# Antibody variants against a bacterial plasmid stabilization system protein

The starting design is an antibody Fv that sits against helices of its target, a bacterial plasmid stabilization system protein.

Target: MHVKWLRTALKNLDDELEYIAREDHELAVKIYAHIQDAVDNLKQFPDSSRPGRIFGTRELVISRYNYLIPYRVREDVVEILRVFHTSRKQPIKW

Starting design: VH: QVQLQESGPGLVKPSETLSLTCTVSGFSVSDHLLHWVRQAPGKGLEWLGVIVYSGITGYNTPFTSRLTISVDTSKNQFSLKLSSVTAADTAVYYCARRELAAFDHWGQGTLVTVSS VL: EIVLTQSPDFQSVTPKEKVTITCRASQSVGDYLHWYQQKPDQSPKLLIKHASELESGIPSRFSGSGSGTDFTLTINSLEAEDAATYYCQQSESAPNTFGQGTKLEIK

The two are predicted to dock like this:
Amino acid sequence: MHVKWLRTALKNLDDELEYIAREDHELAVKIYAHIQDAVDNLKQFPDSSRPGRIFGTRELVISRYNYLIPYRVREDVVEILRVFHTSRKQPIKW
Amino acid sequence: QVQLQESGPGLVKPSETLSLTCTVSGFSVSDHLLHWVRQAPGKGLEWLGVIVYSGITGYNTPFTSRLTISVDTSKNQFSLKLSSVTAADTAVYYCARRELAAFDHWGQGTLVTVSS
Amino acid sequence: EIVLTQSPDFQSVTPKEKVTITCRASQSVGDYLHWYQQKPDQSPKLLIKHASELESGIPSRFSGSGSGTDFTLTINSLEAEDAATYYCQQSESAPNTFGQGTKLEIK
């Protein structure tokens, strides 16, 4: 089971990390590490997250830092679709 | 097969800049946190810093003024520069990959000696 | 900064004996404590991650236990090839820190 980050998910992550890093580089690294660990656990437990609001997806909830990560499983690949901060208004369509 | 390999000059003069590159294969530098760790001869391991694929870094406190870590995703490489070196910077330098919080793969290490 | 203190610093051991190495953290690291083996002139090799999870390809004679501040690496039946220096490392909080190392030698 492999993890693949779609380009849009990487852009979401870049934007979030850069926003945080303006105030605290160490916190940005810590948040990235936590997100990476949570996503890597999907290799073993791809179906453990709640069903997503878009059909065919699931949502990984990162409560400690208020992130929501929609993903889908295609064959032997976990595809990371987006990274949303739960305190911000999410797009209706994504 | 996951591999990391350090490269760079093995001898650096005092007050100059130590410069190393880690070349990575078997995974993308975009997918993992990447670290530098060093070990002075006969001593323990000392963490130097980490880089995120986006260029965001975290440095161990004693090195914040002298250390620069950078990443080149197009070459699948990341680099270390340590300025104003002294004999105390003589060490074996390792690059390492982080997966699930641990350093699961390390380069072979390269000895850098600071000497006139 | 989290200080990791290993015990003992050095131990001379006989093959097939049980060896226990401890690591104490100055504050809780949860289970973000990892163990490495380093043989002379080699890079460190991951043995145990998350306090107790055996890394793939590592012999089952190695095991780890503990959480919070007190951790143990155990070698249940020492083999000659296990002569090395062992390090604990925490990844709960930056800066990442290592214990001072425990050197095992064969009698």

Numbering is sequential along each chain, with HC and LC marking the antibody's heavy and light chains. In CDR-H2, HC V50, V52, Y53 and I56 cover a largely hydrophobic patch that includes target L13, L17, V29 and Y32. CDR-H1 meets target Y32, A33 and Q36, while CDR-H3 faces the acidic target D37 and D40. All structures and outcomes here are computed, not measured.

## Trial 1: HC I56→M

HC I56 in CDR-H2 rests against target L17, A21 and A28. What happens with methionine?

Prediction: A large loss, so the starting design remains the working design. The variant cannot be placed reliably. The patch may suit compact, branched isoleucine better than a long, flexible chain.

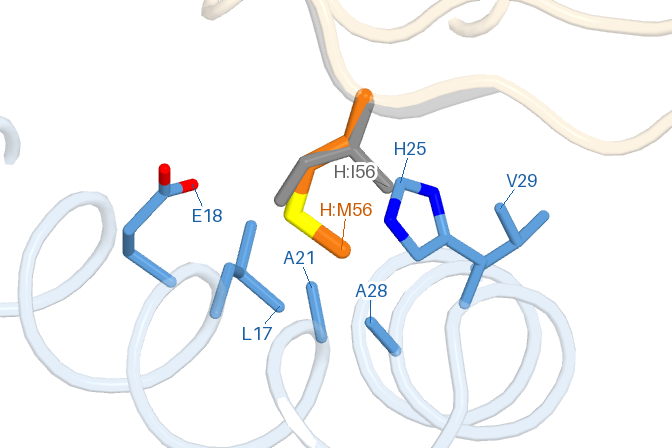
HC I56→M laid onto the earlier pose near target L17, A21 and A28, with the old side chain gray, the new one orange and target residues blue. Each close-up shows one of several predicted models, with close polar atoms joined by dashes; the discussion ignores those that don't recur across predictions.

## Trial 2: HC V52→I

HC V52 in CDR-H2 lies against target V29 and Y32. What does one more carbon do?

Prediction: A gain, and this becomes the working design. Isoleucine keeps both partners and HC Y53 now reaches target L17, suggesting a snugger hydrophobic fit. Meanwhile HC E99, L100 and A101 lose their respective contacts with target K43, D40 and D37.

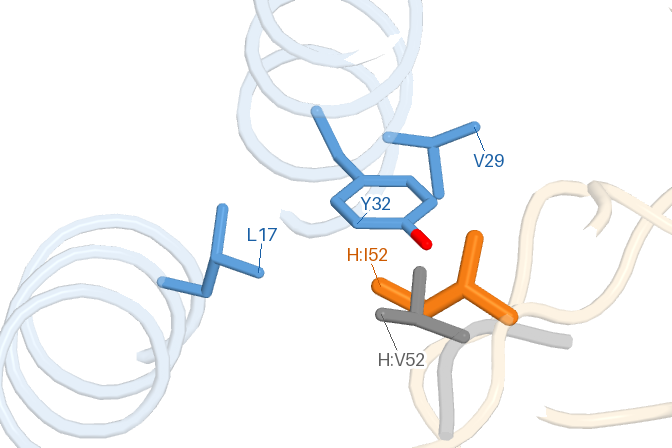
HC V52→I beside target L17, V29 and Y32.

## Trial 3: HC I52→L

HC I52 contacts target V29 and Y32. How does its isomer leucine compare?

Prediction: The loss is large, and isoleucine stays. Leucine touches the same residues, but the pose shifts and HC Y53 loses target L13 and L17. Moving the branch point probably disturbs the neighboring packing.

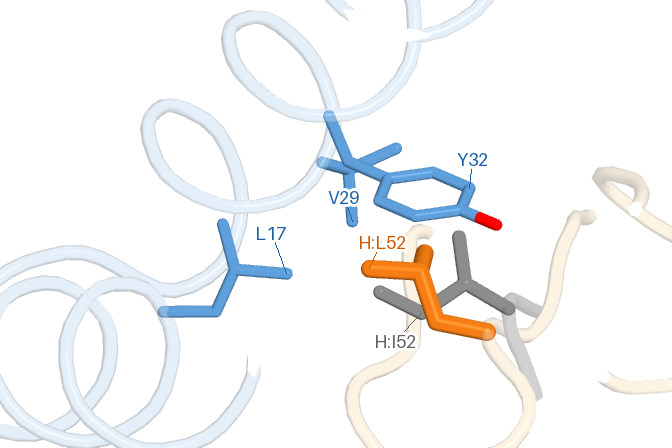
HC I52→L beside target L17, V29 and Y32.

## Trial 4: HC R98→Y

HC R98 in CDR-H3 leans on target A33 and forms a salt bridge with target D37. How does tyrosine fare?

Prediction: It brings a large loss, with no dependable pose. A neutral ring cannot reproduce the salt bridge, which is the likely cause.

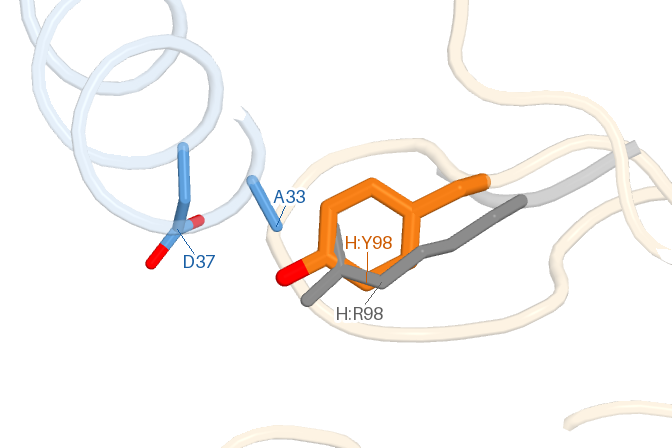
HC R98→Y with target A33 and D37.

## Trial 5: HC E99→Y

HC E99 in CDR-H3 has no stable target contact in the working design. What follows if it becomes tyrosine?

Prediction: The design gains, and the mutation is carried forward. Tyrosine lies against target D40, and HC A101 recovers its backbone hydrogen bond to target D37. Both added packing and the removal of negative charge near an acidic surface may help.

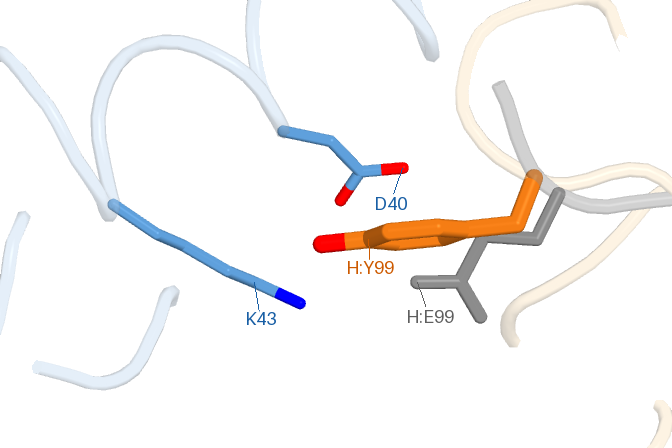
HC E99→Y with target D40 and K43.

## Trial 6: HC T57→Q

HC T57 in CDR-H2 only grazes target H25 and V29. Does a longer polar side chain matter?

Prediction: Yes, it causes a loss. Glutamine brushes the same two residues, so the contacts do not explain the result.

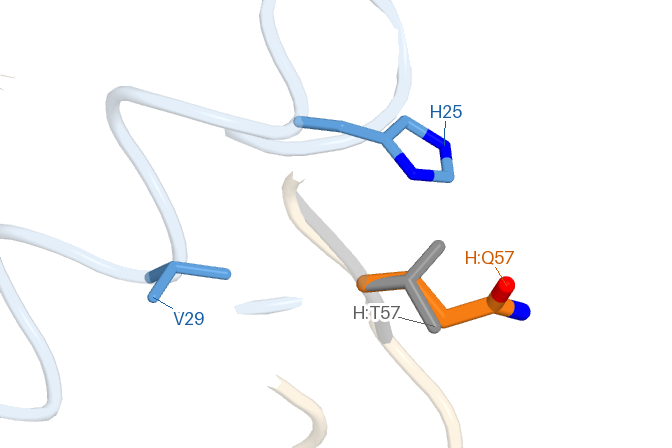
HC T57→Q near target H25 and V29.

## Trial 7: HC R98→V

HC R98 pairs with target D37, touches target A33 and now hydrogen-bonds to that alanine's backbone. What does a small hydrophobic residue do here?

Prediction: Valine gives a large loss and leaves the pose uncertain. Like tyrosine, it lacks the positive charge that appears to anchor this loop.

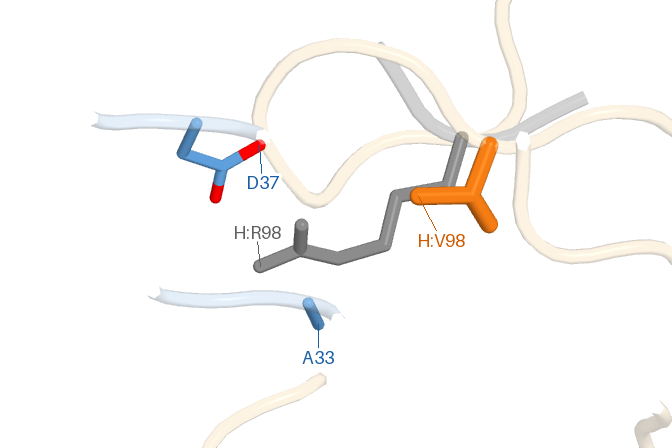
HC R98→V with target A33 and D37.

## Trial 8: LC Y32→N

LC Y32 in CDR-L1 hydrogen-bonds to target H34. How does asparagine, also capable of hydrogen bonding, compare?

Prediction: The result is a loss. Asparagine makes no lasting target contact, probably because it is too short to span the gap.

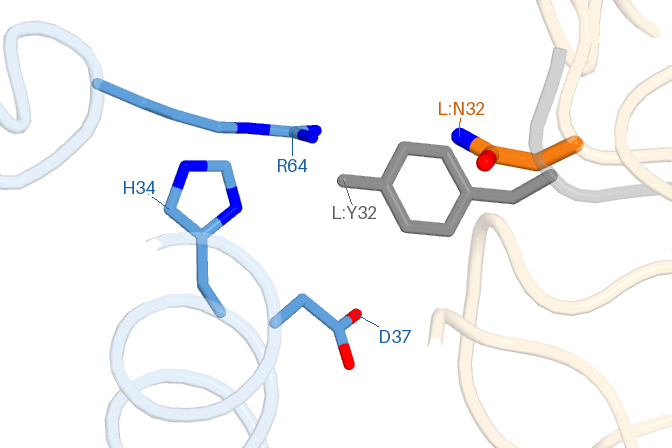
LC Y32→N near target H34, D37 and R64.

## Trial 9: HC Y53→T

HC Y53 in CDR-H2 nestles among target L13, D14, L17 and Y32, with a hydrogen bond to D14. What if threonine supplies the hydroxyl?

Prediction: A large loss follows. Threonine holds none of these contacts, which suggests that a hydroxyl is of little use without the ring's reach and surface.

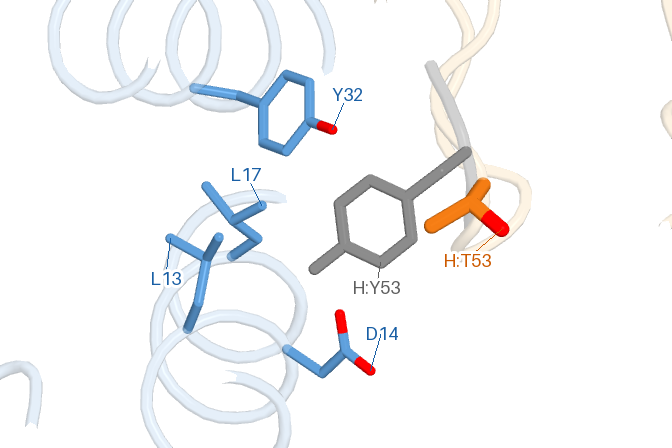
HC Y53→T with target L13, D14, L17 and Y32.

## Trial 10: HC T57→L

HC T57 skims target H25 and V29. What is the effect of hydrophobic leucine?

Prediction: The variant suffers a large loss and has no reliable placement. Threonine's light contacts offer no clear reason.

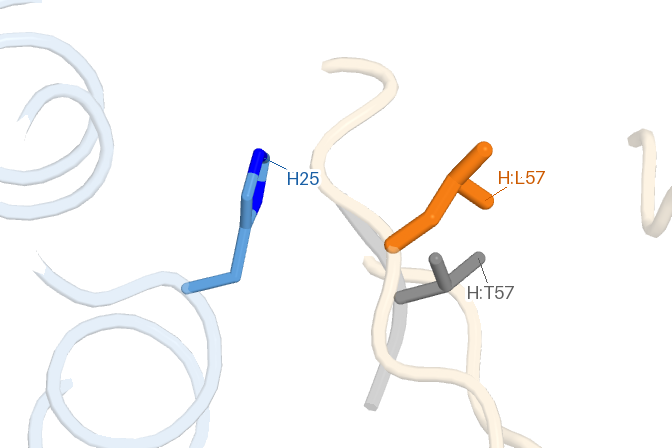
HC T57→L near target H25.

## Trial 11: HC T57→I

Isoleucine shares the beta branching of HC T57, which lightly touches target H25 and V29. How does it fare?

Prediction: This is a large loss, although the faint contacts persist. Branching alone seems insufficient. All three replacements are larger and lack the hydroxyl, so threonine's size or hydrogen bonding may support the loop's shape.

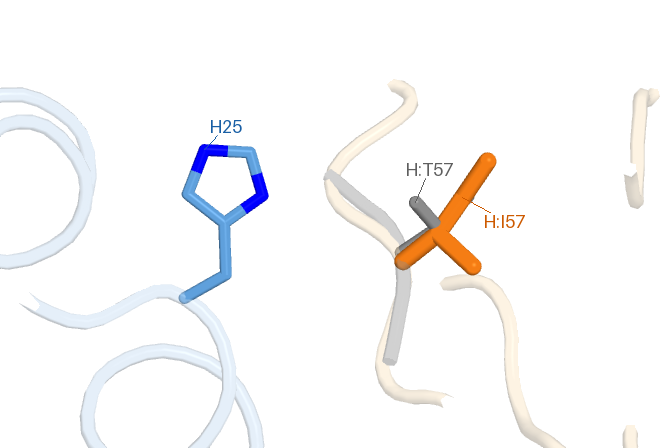
HC T57→I near target H25.

## Trial 12: LC E92→K

LC E92 in CDR-L3 forms salt bridges with target K30 and R64, plus a backbone hydrogen bond to K30. What does reversing its charge do?

Prediction: It produces a loss. Lysine finds no steady partner, and the two basic target residues probably repel it. A new contact between HC L33 and target Q36 does not compensate.

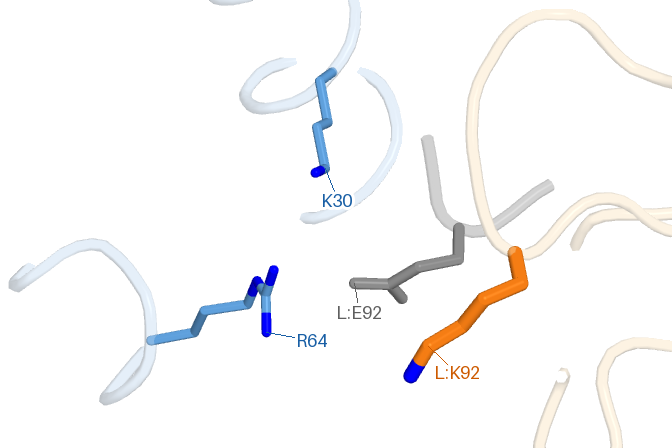
LC E92→K with target K30 and R64.

## Trial 13: HC L33→Y

HC L33 in CDR-H1 sits against target Y32 and A33. What happens with a larger, aromatic residue?

Prediction: A large loss, with no trustworthy pose. The ring may be too bulky for the space against the helix.

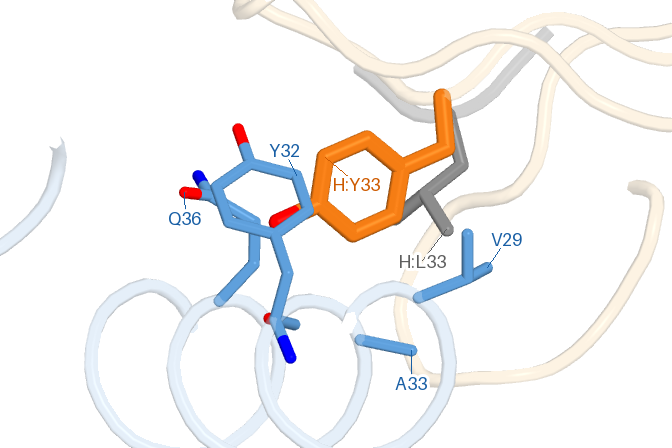
HC L33→Y laid onto the earlier pose near target V29, Y32, A33 and Q36.

## Trial 14: HC Y53→K

HC Y53 contacts target L13, L17 and Y32 and hydrogen-bonds to the acidic target D14. How does a positive charge fare there?

Prediction: Lysine incurs a large loss. It merely grazes target L10 and forms no salt bridge, while HC L100 loses a contact with target D37. Charge seems a poor substitute for the ring in this mostly hydrophobic site.

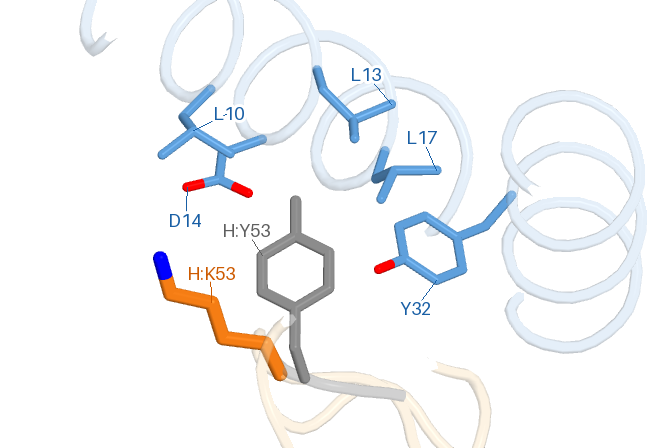
HC Y53→K with target L10, L13, D14, L17 and Y32.

## Trial 15: HC Y53→M

HC Y53 meets target L13, L17 and Y32 as well as D14. What does flexible, nonpolar methionine do in its place?

Prediction: The loss is again large. Methionine lies against target L10, L13 and Y32 but misses L17 and D14, so hydrophobicity alone is apparently not enough.

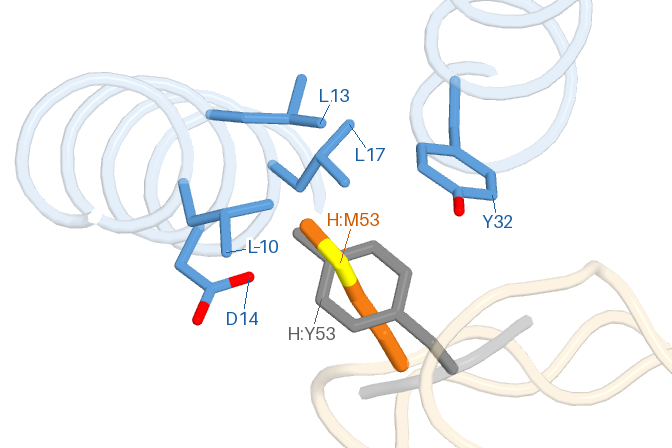
HC Y53→M with target L10, L13, D14, L17 and Y32.

## Trial 16: HC G58→A

HC G58 in CDR-H2 scarcely reaches target V29. What does adding a methyl group change?

Prediction: It yields a gain, and alanine joins the working design. It settles against target E26 and V29, plausibly filling a small gap. Elsewhere, HC L33 picks up target Q36, HC L100 trades target D37 for N41, and HC V50 loses target V29.

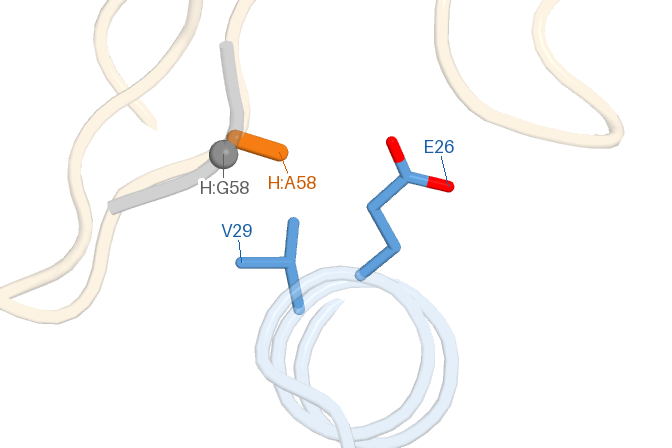
HC G58→A beside target E26 and V29.

## Trial 17: HC Y99→N

HC Y99 rests on target D40. How does a smaller neutral residue compare?

Prediction: Asparagine registers a loss, so tyrosine stays. It hardly reaches target D40. HC L33 loses target Q36 and HC L100 loses target N41, though HC I52 gains contact with target V29. Tyrosine therefore seems to contribute packing as well as neutrality.

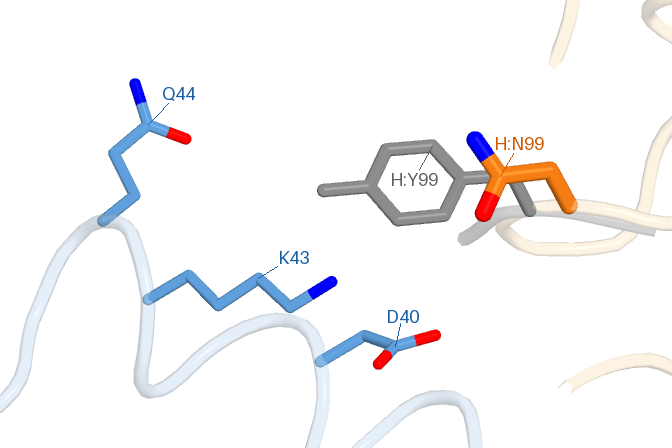
HC Y99→N near target D40, K43 and Q44.

## Trial 18: HC Y53→Q

HC Y53 still hydrogen-bonds to target D14 amid target L13, L17 and Y32. What happens with glutamine's amide?

Prediction: A large loss leaves the working design unchanged. Glutamine only brushes target L10, D14 and Y32. Like the other replacements, it seems unable to combine broad packing with the hydrogen bond.

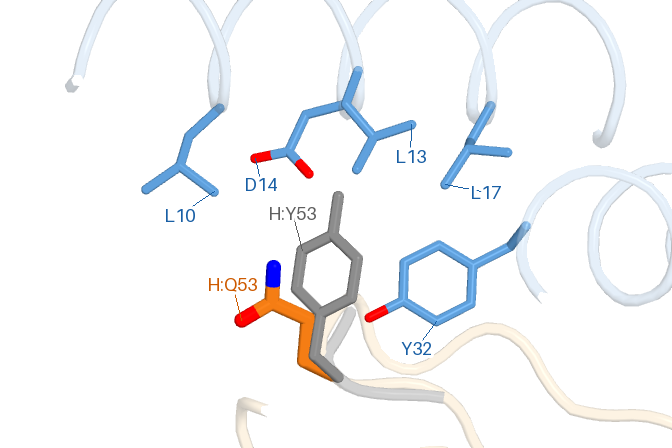
HC Y53→Q with target L10, L13, D14, L17 and Y32.

## The final design

The best design carries HC V52→I + HC E99→Y + HC G58→A. It shows a large predicted gain over the start, and its interface is modelled with confidence.

Final design: VH: QVQLQESGPGLVKPSETLSLTCTVSGFSVSDHLLHWVRQAPGKGLEWLGVIIYSGITAYNTPFTSRLTISVDTSKNQFSLKLSSVTAADTAVYYCARRYLAAFDHWGQGTLVTVSS VL: EIVLTQSPDFQSVTPKEKVTITCRASQSVGDYLHWYQQKPDQSPKLLIKHASELESGIPSRFSGSGSGTDFTLTINSLEAEDAATYYCQQSESAPNTFGQGTKLEIK

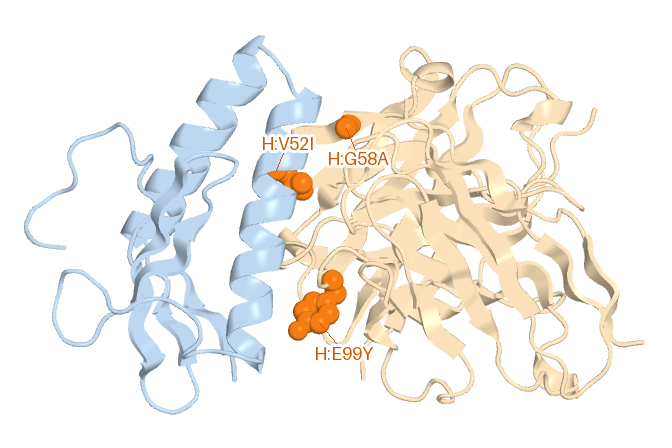
The whole final complex, with the target pale blue, the binder pale orange and side chains that differ from the start as orange spheres.

## What this target wants from a binder

On the hydrophobic patch, the predictions favor closely fitted side chains: isoleucine at HC 52 and 56, alanine at HC 58 and leucine at HC 33. At HC 53 they favor tyrosine, which both covers the patch and hydrogen-bonds to target D14.

Around the patch, they favor complementary charges, with HC R98 facing target D37 and LC E92 facing target K30 and R64. Tyrosine is preferred at HC 99, against target D40, and at LC 32, where it reaches target H34.

The predictions argue against breaking those salt bridges, replacing those tyrosines, adding bulk at HC 33 or treating similar hydrophobic residues as interchangeable. They also favor keeping HC T57, despite how little of the target it touches.